Scientist: The target is an N-acetyltransferase from Burkholderiales: MLIADTSRLRLRWFTADNAAFILGLLNDPDWIRHIGNRHVHTEDDARCWLQQRLMANYWKQGIGFWAVERLEDGALMGMCGLIHRDGLPDPDVGYAFMPAFRCQGYAREAVRAALAHGRRLGIRRILAIVSPDNQASRQLLLDVGLSERGMTRLPGGDEDLVLFSDEATMPAA

The starting design is this minibinder: MRRDEYLTLFQELQENDPELLEAFLAMSDEEFEEFLRAAQRSRYRDPDAANGSIRDFYDRWRAERR

Predicted complex (target, then binder):
């Protein structure tokens, strides 16, 4: 299912055929260092993870992390989308890109498209959470029009995170 | 066609609601995509629909198109 086209990007549902890409993304050294090792070692493991962790959310929540393709050549570059997680009252936006596609404005362009799609669905408030020392992501969220709202901590988490919102009101009801 | 995109949904329905799966397979690709987009919008625009099953959305959507 097509989510959005931008000037350079296509956001779409992942399919099981994208398992090789997911294997590469989850085992990228920067993913392991900053997000964590998912212990996904084969394409079959990646297909299972993709189906159970990403694709299932598309109909269960109506949103999820979408594949980001470059329109020019069809290159799969990363993922971007919206997720409703426990501990937050509204969906949050997230992204992860392969190293070759960073620092070229692609992540900002994808996040803008994901936010616009969420608003077209009727989502009134979109959040984001980011580690305090992740200055690149904090700046990206400011650039796309979110504002810093304070600190939060997810259930079962031990790190305080910076909370962003696209509304001037407080994110917690 | 779009079977790879919906594989996990269709596998779940085959086990849990095979009659709904038959209804979805009988739709054109355009009609099925229209239904999914309507269900996604309803989930976020109607607080009472936020926790609705895909069966609940289908029954409501079909009633509105009669």
């Amino acid at each position: 299912m097509l989510i959005a086209d931008t000037s350079r990007l296509r956001l779409r549902w992942f399919t099981a055929d994208n398992a090789a890409f997911i294997l590469g993304l989850l085992n990228d050294p920067d993913w392991i260092r900053h997000i964590g090792n998912r212990h996904v070692h084969t394409e079959d493991d990646a297909r299972c993870w993709l189906q159970q962790r990403l694709m299932a959310n598309y109909w269960k929540q109506g949103i999820g992390f979408w594949a980001v393709e470059r329109l020019e050549d069809g290159a799969l570059m990363g993922m971007c989308g919206l997720i409703h997680r426990d501990g937050l009252p509204d969906p949050d936006v997230g992204y992860a890109f392969m190293p070759a596609f960073r620092c070229q404005g692609y992540a900002r362009e994808a996040v803008r498209a994901a936010l616009a799609h969420g608003r077209r669905l009727g989502i009134r408030r979109i959040l984001a959470i980011v580690s305090p020392d992740n200055q690149a992501s904090r700046q990206l969220l400011l650039d796309v029009g979110l504002s810093e709202r304070g600190m939060t901590r997810l259930p079962g988490g031990d790190e305080d995170l910076v909370l962003f919102s696209d509304e001037a009101t407080m994110p917690a009801a | 066609m779009r079977r790879d995109e919906y594989l996990t949904l269709f596998q779940e329905l085959q086990e849990n609601d095979p009659e709904l799966l038959e209804a979805f397979l009988a739709m054109s690709d355009e009609e099925f995509e229209e239904f999914l987009r309507a269900a996604q919008r309803s989930r976020y625009r109607d607080p009472d629909a936020a926790n609705g099953s895909i069966r609940d959305f289908y029954d409501r959507w079909r009633a509105e198109r009669r």

How does it sit?

Colleague: Every structure here is modelled, and every verdict on binding is a prediction from the modelled interface, with nothing measured. The binder's first helix lays Tyr6 against the target's Trp13, and Thr8 and Leu9 against Trp59. Its third helix runs from the target's Met1, touched by Leu36 and Arg37, to the loops around Gly62 and Gly122, where the binder's Arg43, Tyr44 and Arg45 hydrogen-bond to backbone.

Scientist: Assume the first round introduces E5L, T8Y and R37M. Is binding predicted to drop?

Colleague: Yes, so the starting design remains the current lead. Leu5 rests on the target's Trp13, Tyr8 moves from Trp59 to Ala56 and Lys60, and Met37 touches Met1 and His117. The hydrogen bonds that Glu5 and Arg37 make to the backbone of Met1 and Leu2 disappear. That may be the cost, though the swaps can't be separated.

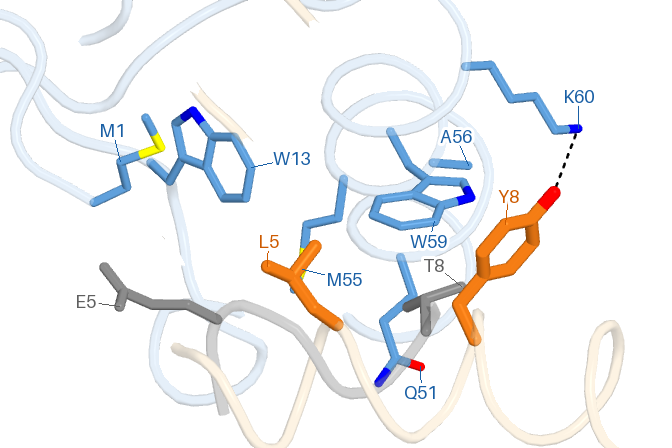
T8Y and E5L near the target's Met1, Trp13 and Trp59, with old side chains gray, new ones orange and target residues blue. Only one of the repeated predictions is pictured each time, with dashes for its possible hydrogen bonds; the description keeps to bonds found in a majority of the models.

Scientist: Do L9Q, E12L and R43N together retain, exceed or fall short of the current lead's predicted binding?

Colleague: They fall far short, with no reliable placement on the target. In the lead, Leu9 lies against the target's Trp59, Glu12 only grazes it, and Arg43 bonds to the backbone of Lys60. A polar residue at 9 or a shorter one at 43 could each be responsible.

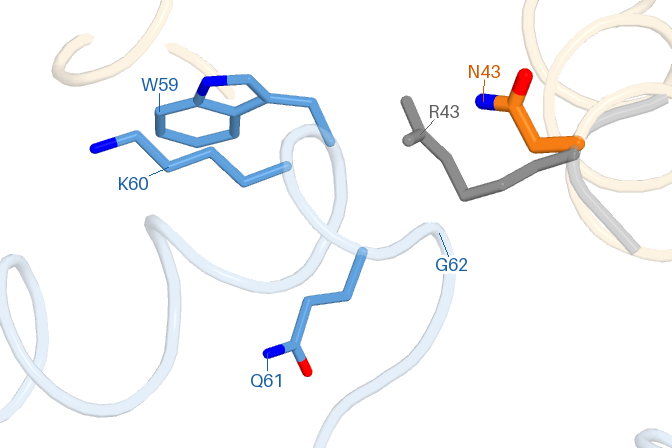
R43N, laid onto the earlier pose, beside the target's Lys60 and Gln61.

Scientist: How should F32L rank against the current lead?

Colleague: Above it in predicted binding, so it takes over. Neither side chain at this third-helix position touches the target consistently. Elsewhere, the binder's Glu5 gains Trp13, while Thr8 meets Gln51 and trades packing on Trp59 for a hydrogen bond to it. The helices may settle differently, but local contacts don't explain the gain.

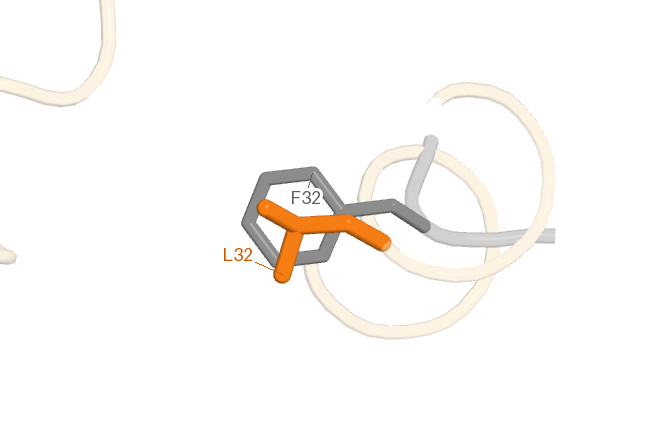
F32L, with no target residue close enough to draw.

Scientist: Does Q40A weaken binding?

Colleague: No, it's predicted to strengthen it, and the swap is carried forward. Both glutamine and alanine sit against the target's Gly62. Alanine favors a helix and fits in little space, which may help, though the unchanged contact can't confirm that.

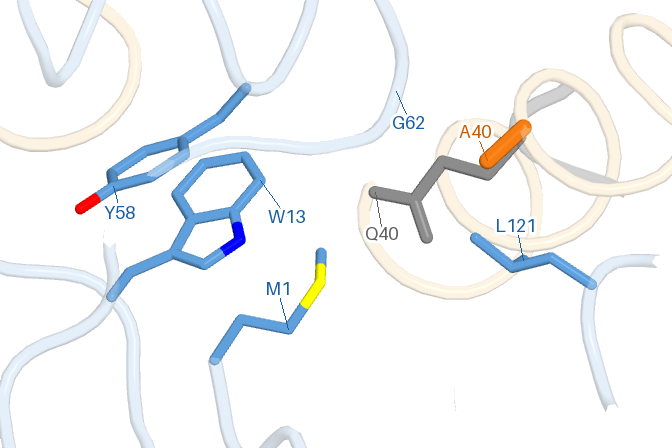
Q40A near the target's Gly62 and Leu121.

Scientist: Suppose Y44L comes next. Is binding predicted to drop?

Colleague: Yes, sharply, and the model no longer finds a dependable pose. The binder's Tyr44 lies among the target's Ile63, Leu121 and Ile123 and bonds to the backbone of Gln61. Leucine is hydrophobic too, so I infer that this site needs more than greasiness, perhaps a flat ring or that hydrogen bond.

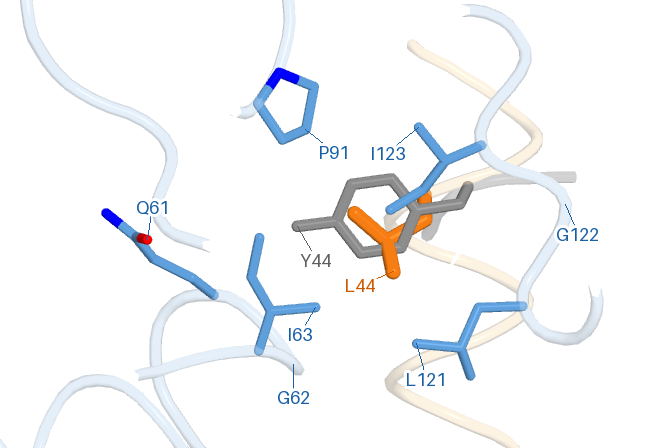
Y44L among the target's Gln61, Ile63, Leu121 and Ile123.

Scientist: Take D4P, E12W and Y44H together. Do they match, exceed or fall short of the current lead?

Colleague: They exceed its predicted binding, and all are kept. Pro4 rests on the target's Thr15, replacing aspartate's bond to the backbone of Ala16. Trp12 covers Lys60 as well as Trp59. His44 preserves tyrosine's contacts, adds Gly62 and hydrogen-bonds to His84. The binder's Thr8 and Gln11 also gain bonds to Gln51. Broader packing and new polar partners plausibly help, but no single swap can take the credit.

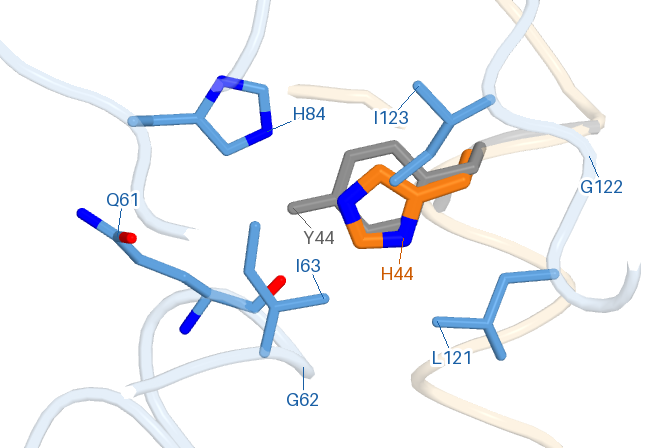
Y44H near the target's Gln61, Ile63, His84 and Leu121.

Scientist: Where does E33A rank against this new lead?

Colleague: Below it, by prediction. Glu33, in the third helix, leans on the target's Met1, which alanine hardly reaches. The binder's Arg37 also loses Met1, and His44 loses Gly62 and His84. The longer side chain may help keep the whole helix seated.

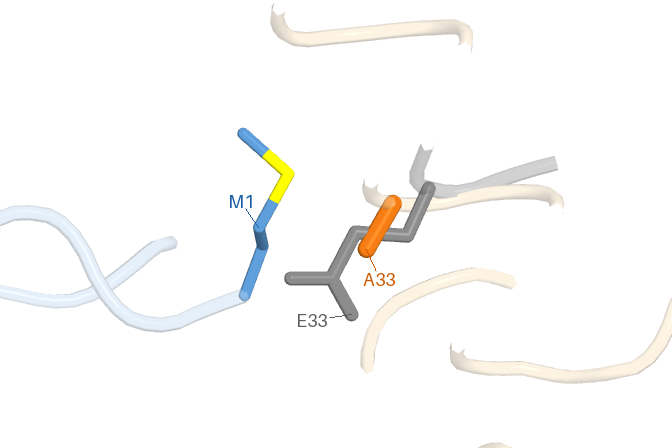
E33A beside the target's Met1.

Scientist: Does combining P4E, T8D and W12Y weaken binding?

Colleague: Yes, the predicted loss is large. Glu4 gives up the target's Thr15 and puts a negative charge near Asp17. Asp8 bonds to Trp59 and touches Ala56, but abandons threonine's contacts with Gln51 and Met55. Tyr12 keeps Trp59 without Lys60. Repulsion and thinner packing along the first helix are both plausible causes.

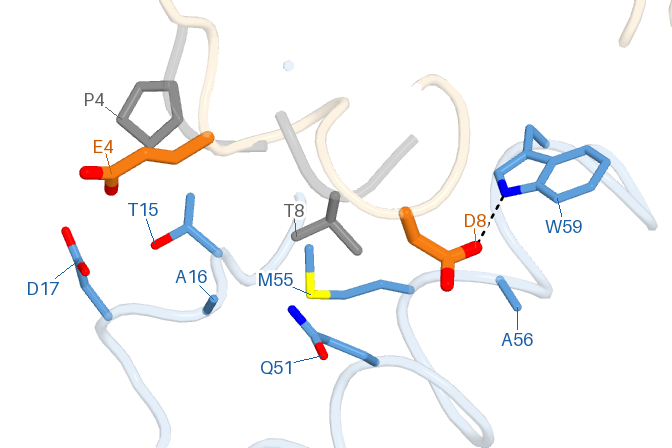
T8D and P4E near the target's Thr15, Asp17, Gln51 and Trp59.

Scientist: If this round brings R43V, H44D and I54L, is binding predicted to drop?

Colleague: Yes, steeply, and the binder adopts a different pose. Val43 and Asp44 leave the site around the target's Gln61 and bond through backbone to Gln52, while Leu54, in the fourth helix, settles on the Trp59 that isoleucine only brushes. A charged aspartate should suit the hydrophobic site at 44 poorly, but the arginine is gone too, so blame is uncertain.

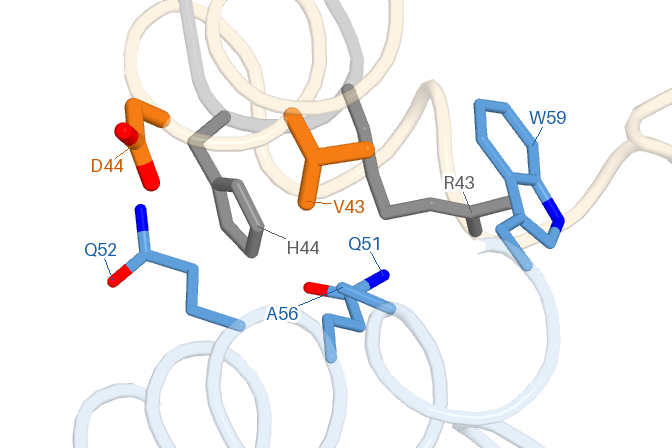
H44D and R43V near the target's Gln52, Ala56 and Trp59, with the old binder laid onto the new pose.

Scientist: Does L36D retain, exceed or fall short of the lead's binding?

Colleague: It's predicted to fall far short, without a convincing pose. Leu36, in the third helix, nestles against the target's Met1 and Trp13. Aspartate offers those nonpolar side chains little surface, and burying its charge is probably costly.

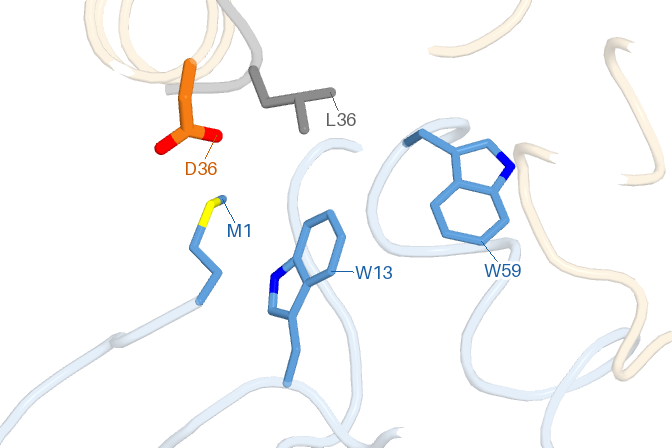
L36D, laid onto the earlier pose, near the target's Met1 and Trp13.

Scientist: How should E5D rank?

Colleague: Below the current lead in predicted binding. Aspartate keeps the charge and the bond to the backbone of the target's Met1, but loses Trp13. Glutamate's extra carbon seems to let it do both jobs, whereas the earlier Leu5 offers only the packing.

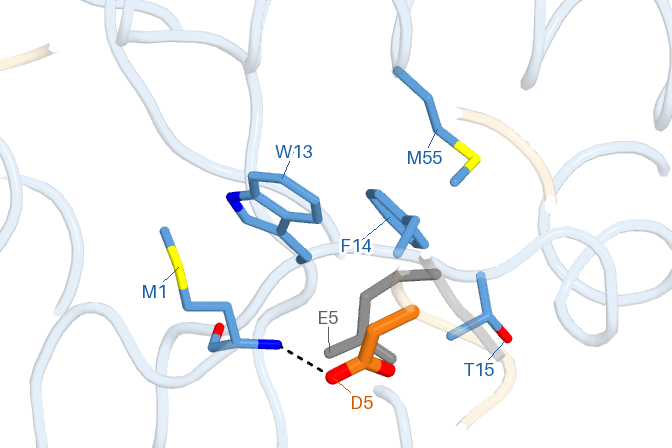
E5D beside the target's Met1 and Trp13.

Scientist: Do T8I, E33K and R43K weaken binding?

Colleague: Yes, greatly in the prediction, and no trustworthy pose emerges. Isoleucine lacks the hydroxyl that Thr8 offers the target's Gln51, Lys33 reverses the charge beside Met1, and Lys43 stays positive but lacks arginine's broad hydrogen-bonding tip. Any of these could matter.

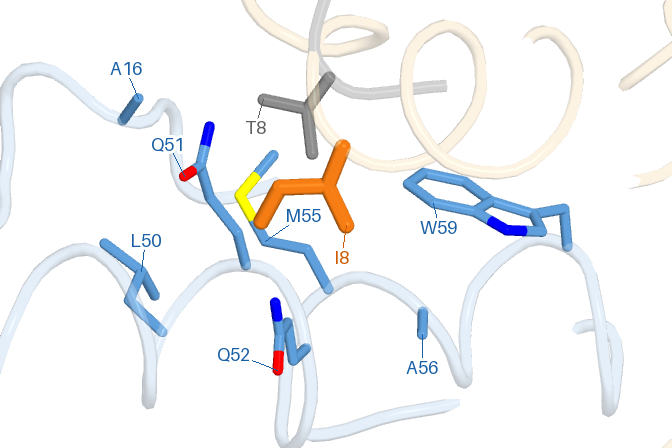
T8I, laid onto the earlier pose, near the target's Gln51, Met55 and Trp59.

Scientist: Assume R43Y is introduced alone. Is binding predicted to drop?

Colleague: Yes, by a lot. Tyrosine still lies against the target's Gln61 but loses the bond to the backbone of Lys60, and the binder's neighboring His44 loses Gly62 and His84. I infer that arginine's bond anchors this end of the helix in a way packing can't.

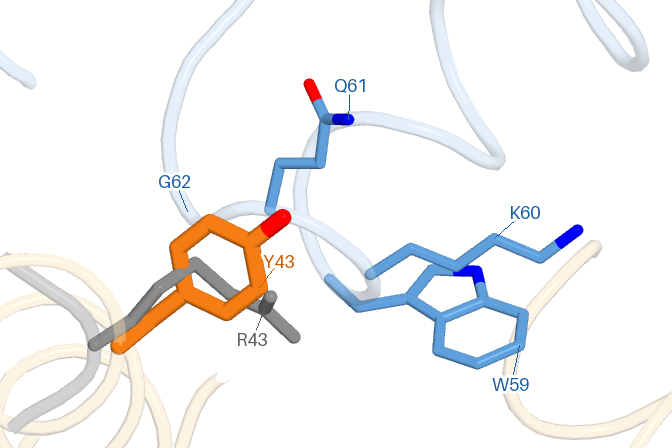
R43Y beside the target's Lys60 and Gln61.

Scientist: Does H44F match, exceed or fall short of the current lead?

Colleague: It roughly matches the predicted binding, so histidine stays. Phenylalanine makes neither of the bonds to the target's Gln61 and His84, yet fits against Ile63, Leu121, Gly122 and Ile123. Set beside the leucine result, that suggests the flat ring matters most, with hydrophobic packing able to stand in for the hydrogen bonds.

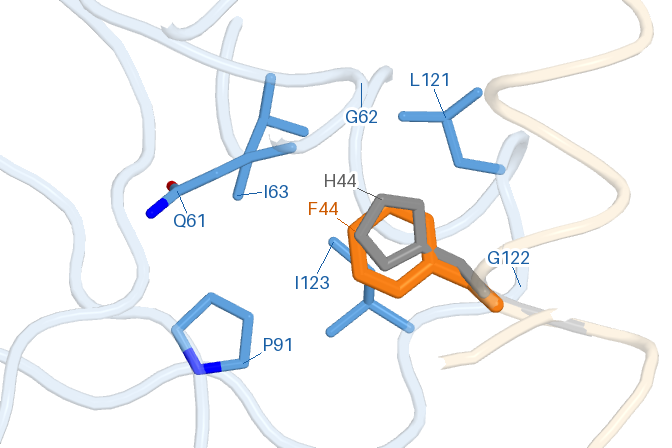
H44F among the target's Ile63, Leu121, Gly122 and Ile123.

Scientist: And how does L36A rank?

Colleague: Far below the lead, as modelled. Alanine touches the target's Trp59 instead of Met1 and Trp13, and the binder's Glu5 and Thr8 lose their bonds to Met1 and Gln51. No charge is introduced this time, so leucine's nonpolar bulk itself appears necessary, perhaps to position the first helix too.

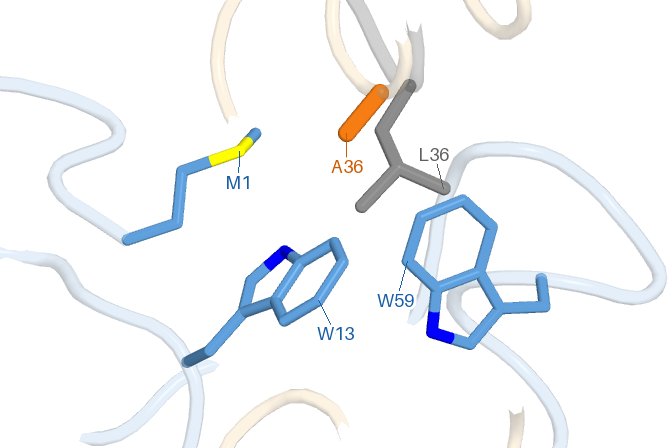
L36A near the target's Met1, Trp13 and Trp59.

Scientist: Does R43E weaken binding?

Colleague: Yes, the predicted drop is severe, and the pose becomes unreliable. Arginine can donate a hydrogen bond to the backbone carbonyl of the target's Lys60, which a glutamate side chain cannot. That fits the tyrosine result, though the reversed charge may contribute.

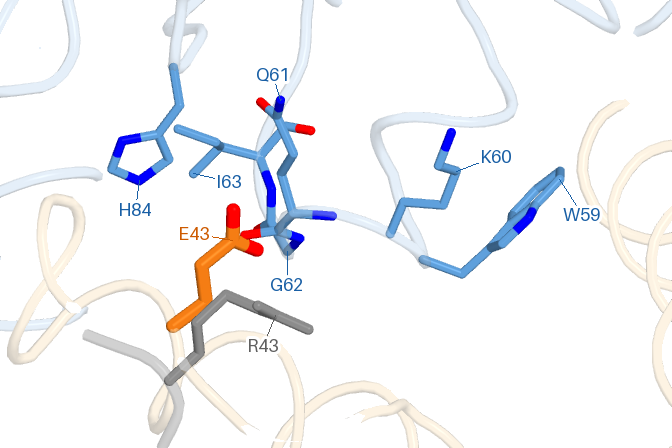
R43E, laid onto the earlier pose, near the target's Lys60 and Gln61.

Scientist: Which design comes out best overall?

Colleague: The one carrying F32L, Q40A, D4P, E12W and Y44H. It has a confidently modelled interface and is predicted to bind far better than the start: MRRPEYLTLFQWLQENDPELLEAFLAMSDEELEEFLRAAARSRHRDPDAANGSIRDFYDRWRAERR

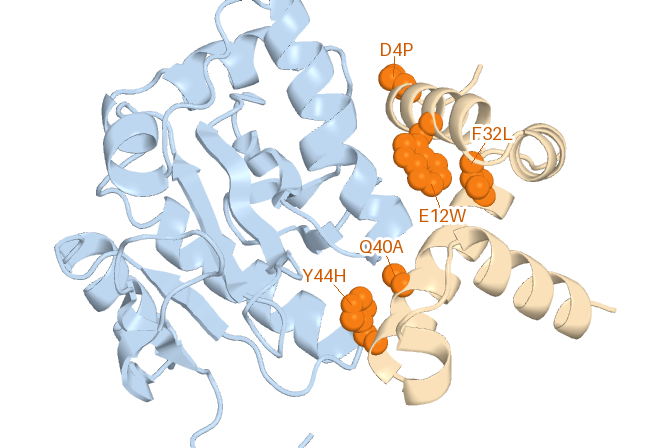
The final complex, with the target pale blue, the binder pale orange and side chains that differ from the start as orange spheres.

Scientist: So what does this target want from a binder?

Colleague: The predictions favor a third helix with leucine's nonpolar bulk at 36 against the target's Met1 and Trp13, arginine at 43 bonding to Lys60's backbone, and a flat ring at 44 among Ile63, Leu121 and Ile123. They also prefer glutamate to alanine at 33, alanine to glutamine at 40 and, for unclear reasons, leucine to phenylalanine at 32.

In the first helix, they favor a glutamate at 5 that reaches both Met1 and Trp13. Pro4, Thr8, Leu9 and Trp12 line the target's Thr15, Gln51 and Trp59, but their support comes only from combined swaps.

They disfavor shrinking or charging position 36, replacing Arg43, removing the ring at 44, shortening Glu5 and, more tentatively, placing a negative charge near the target's Asp17.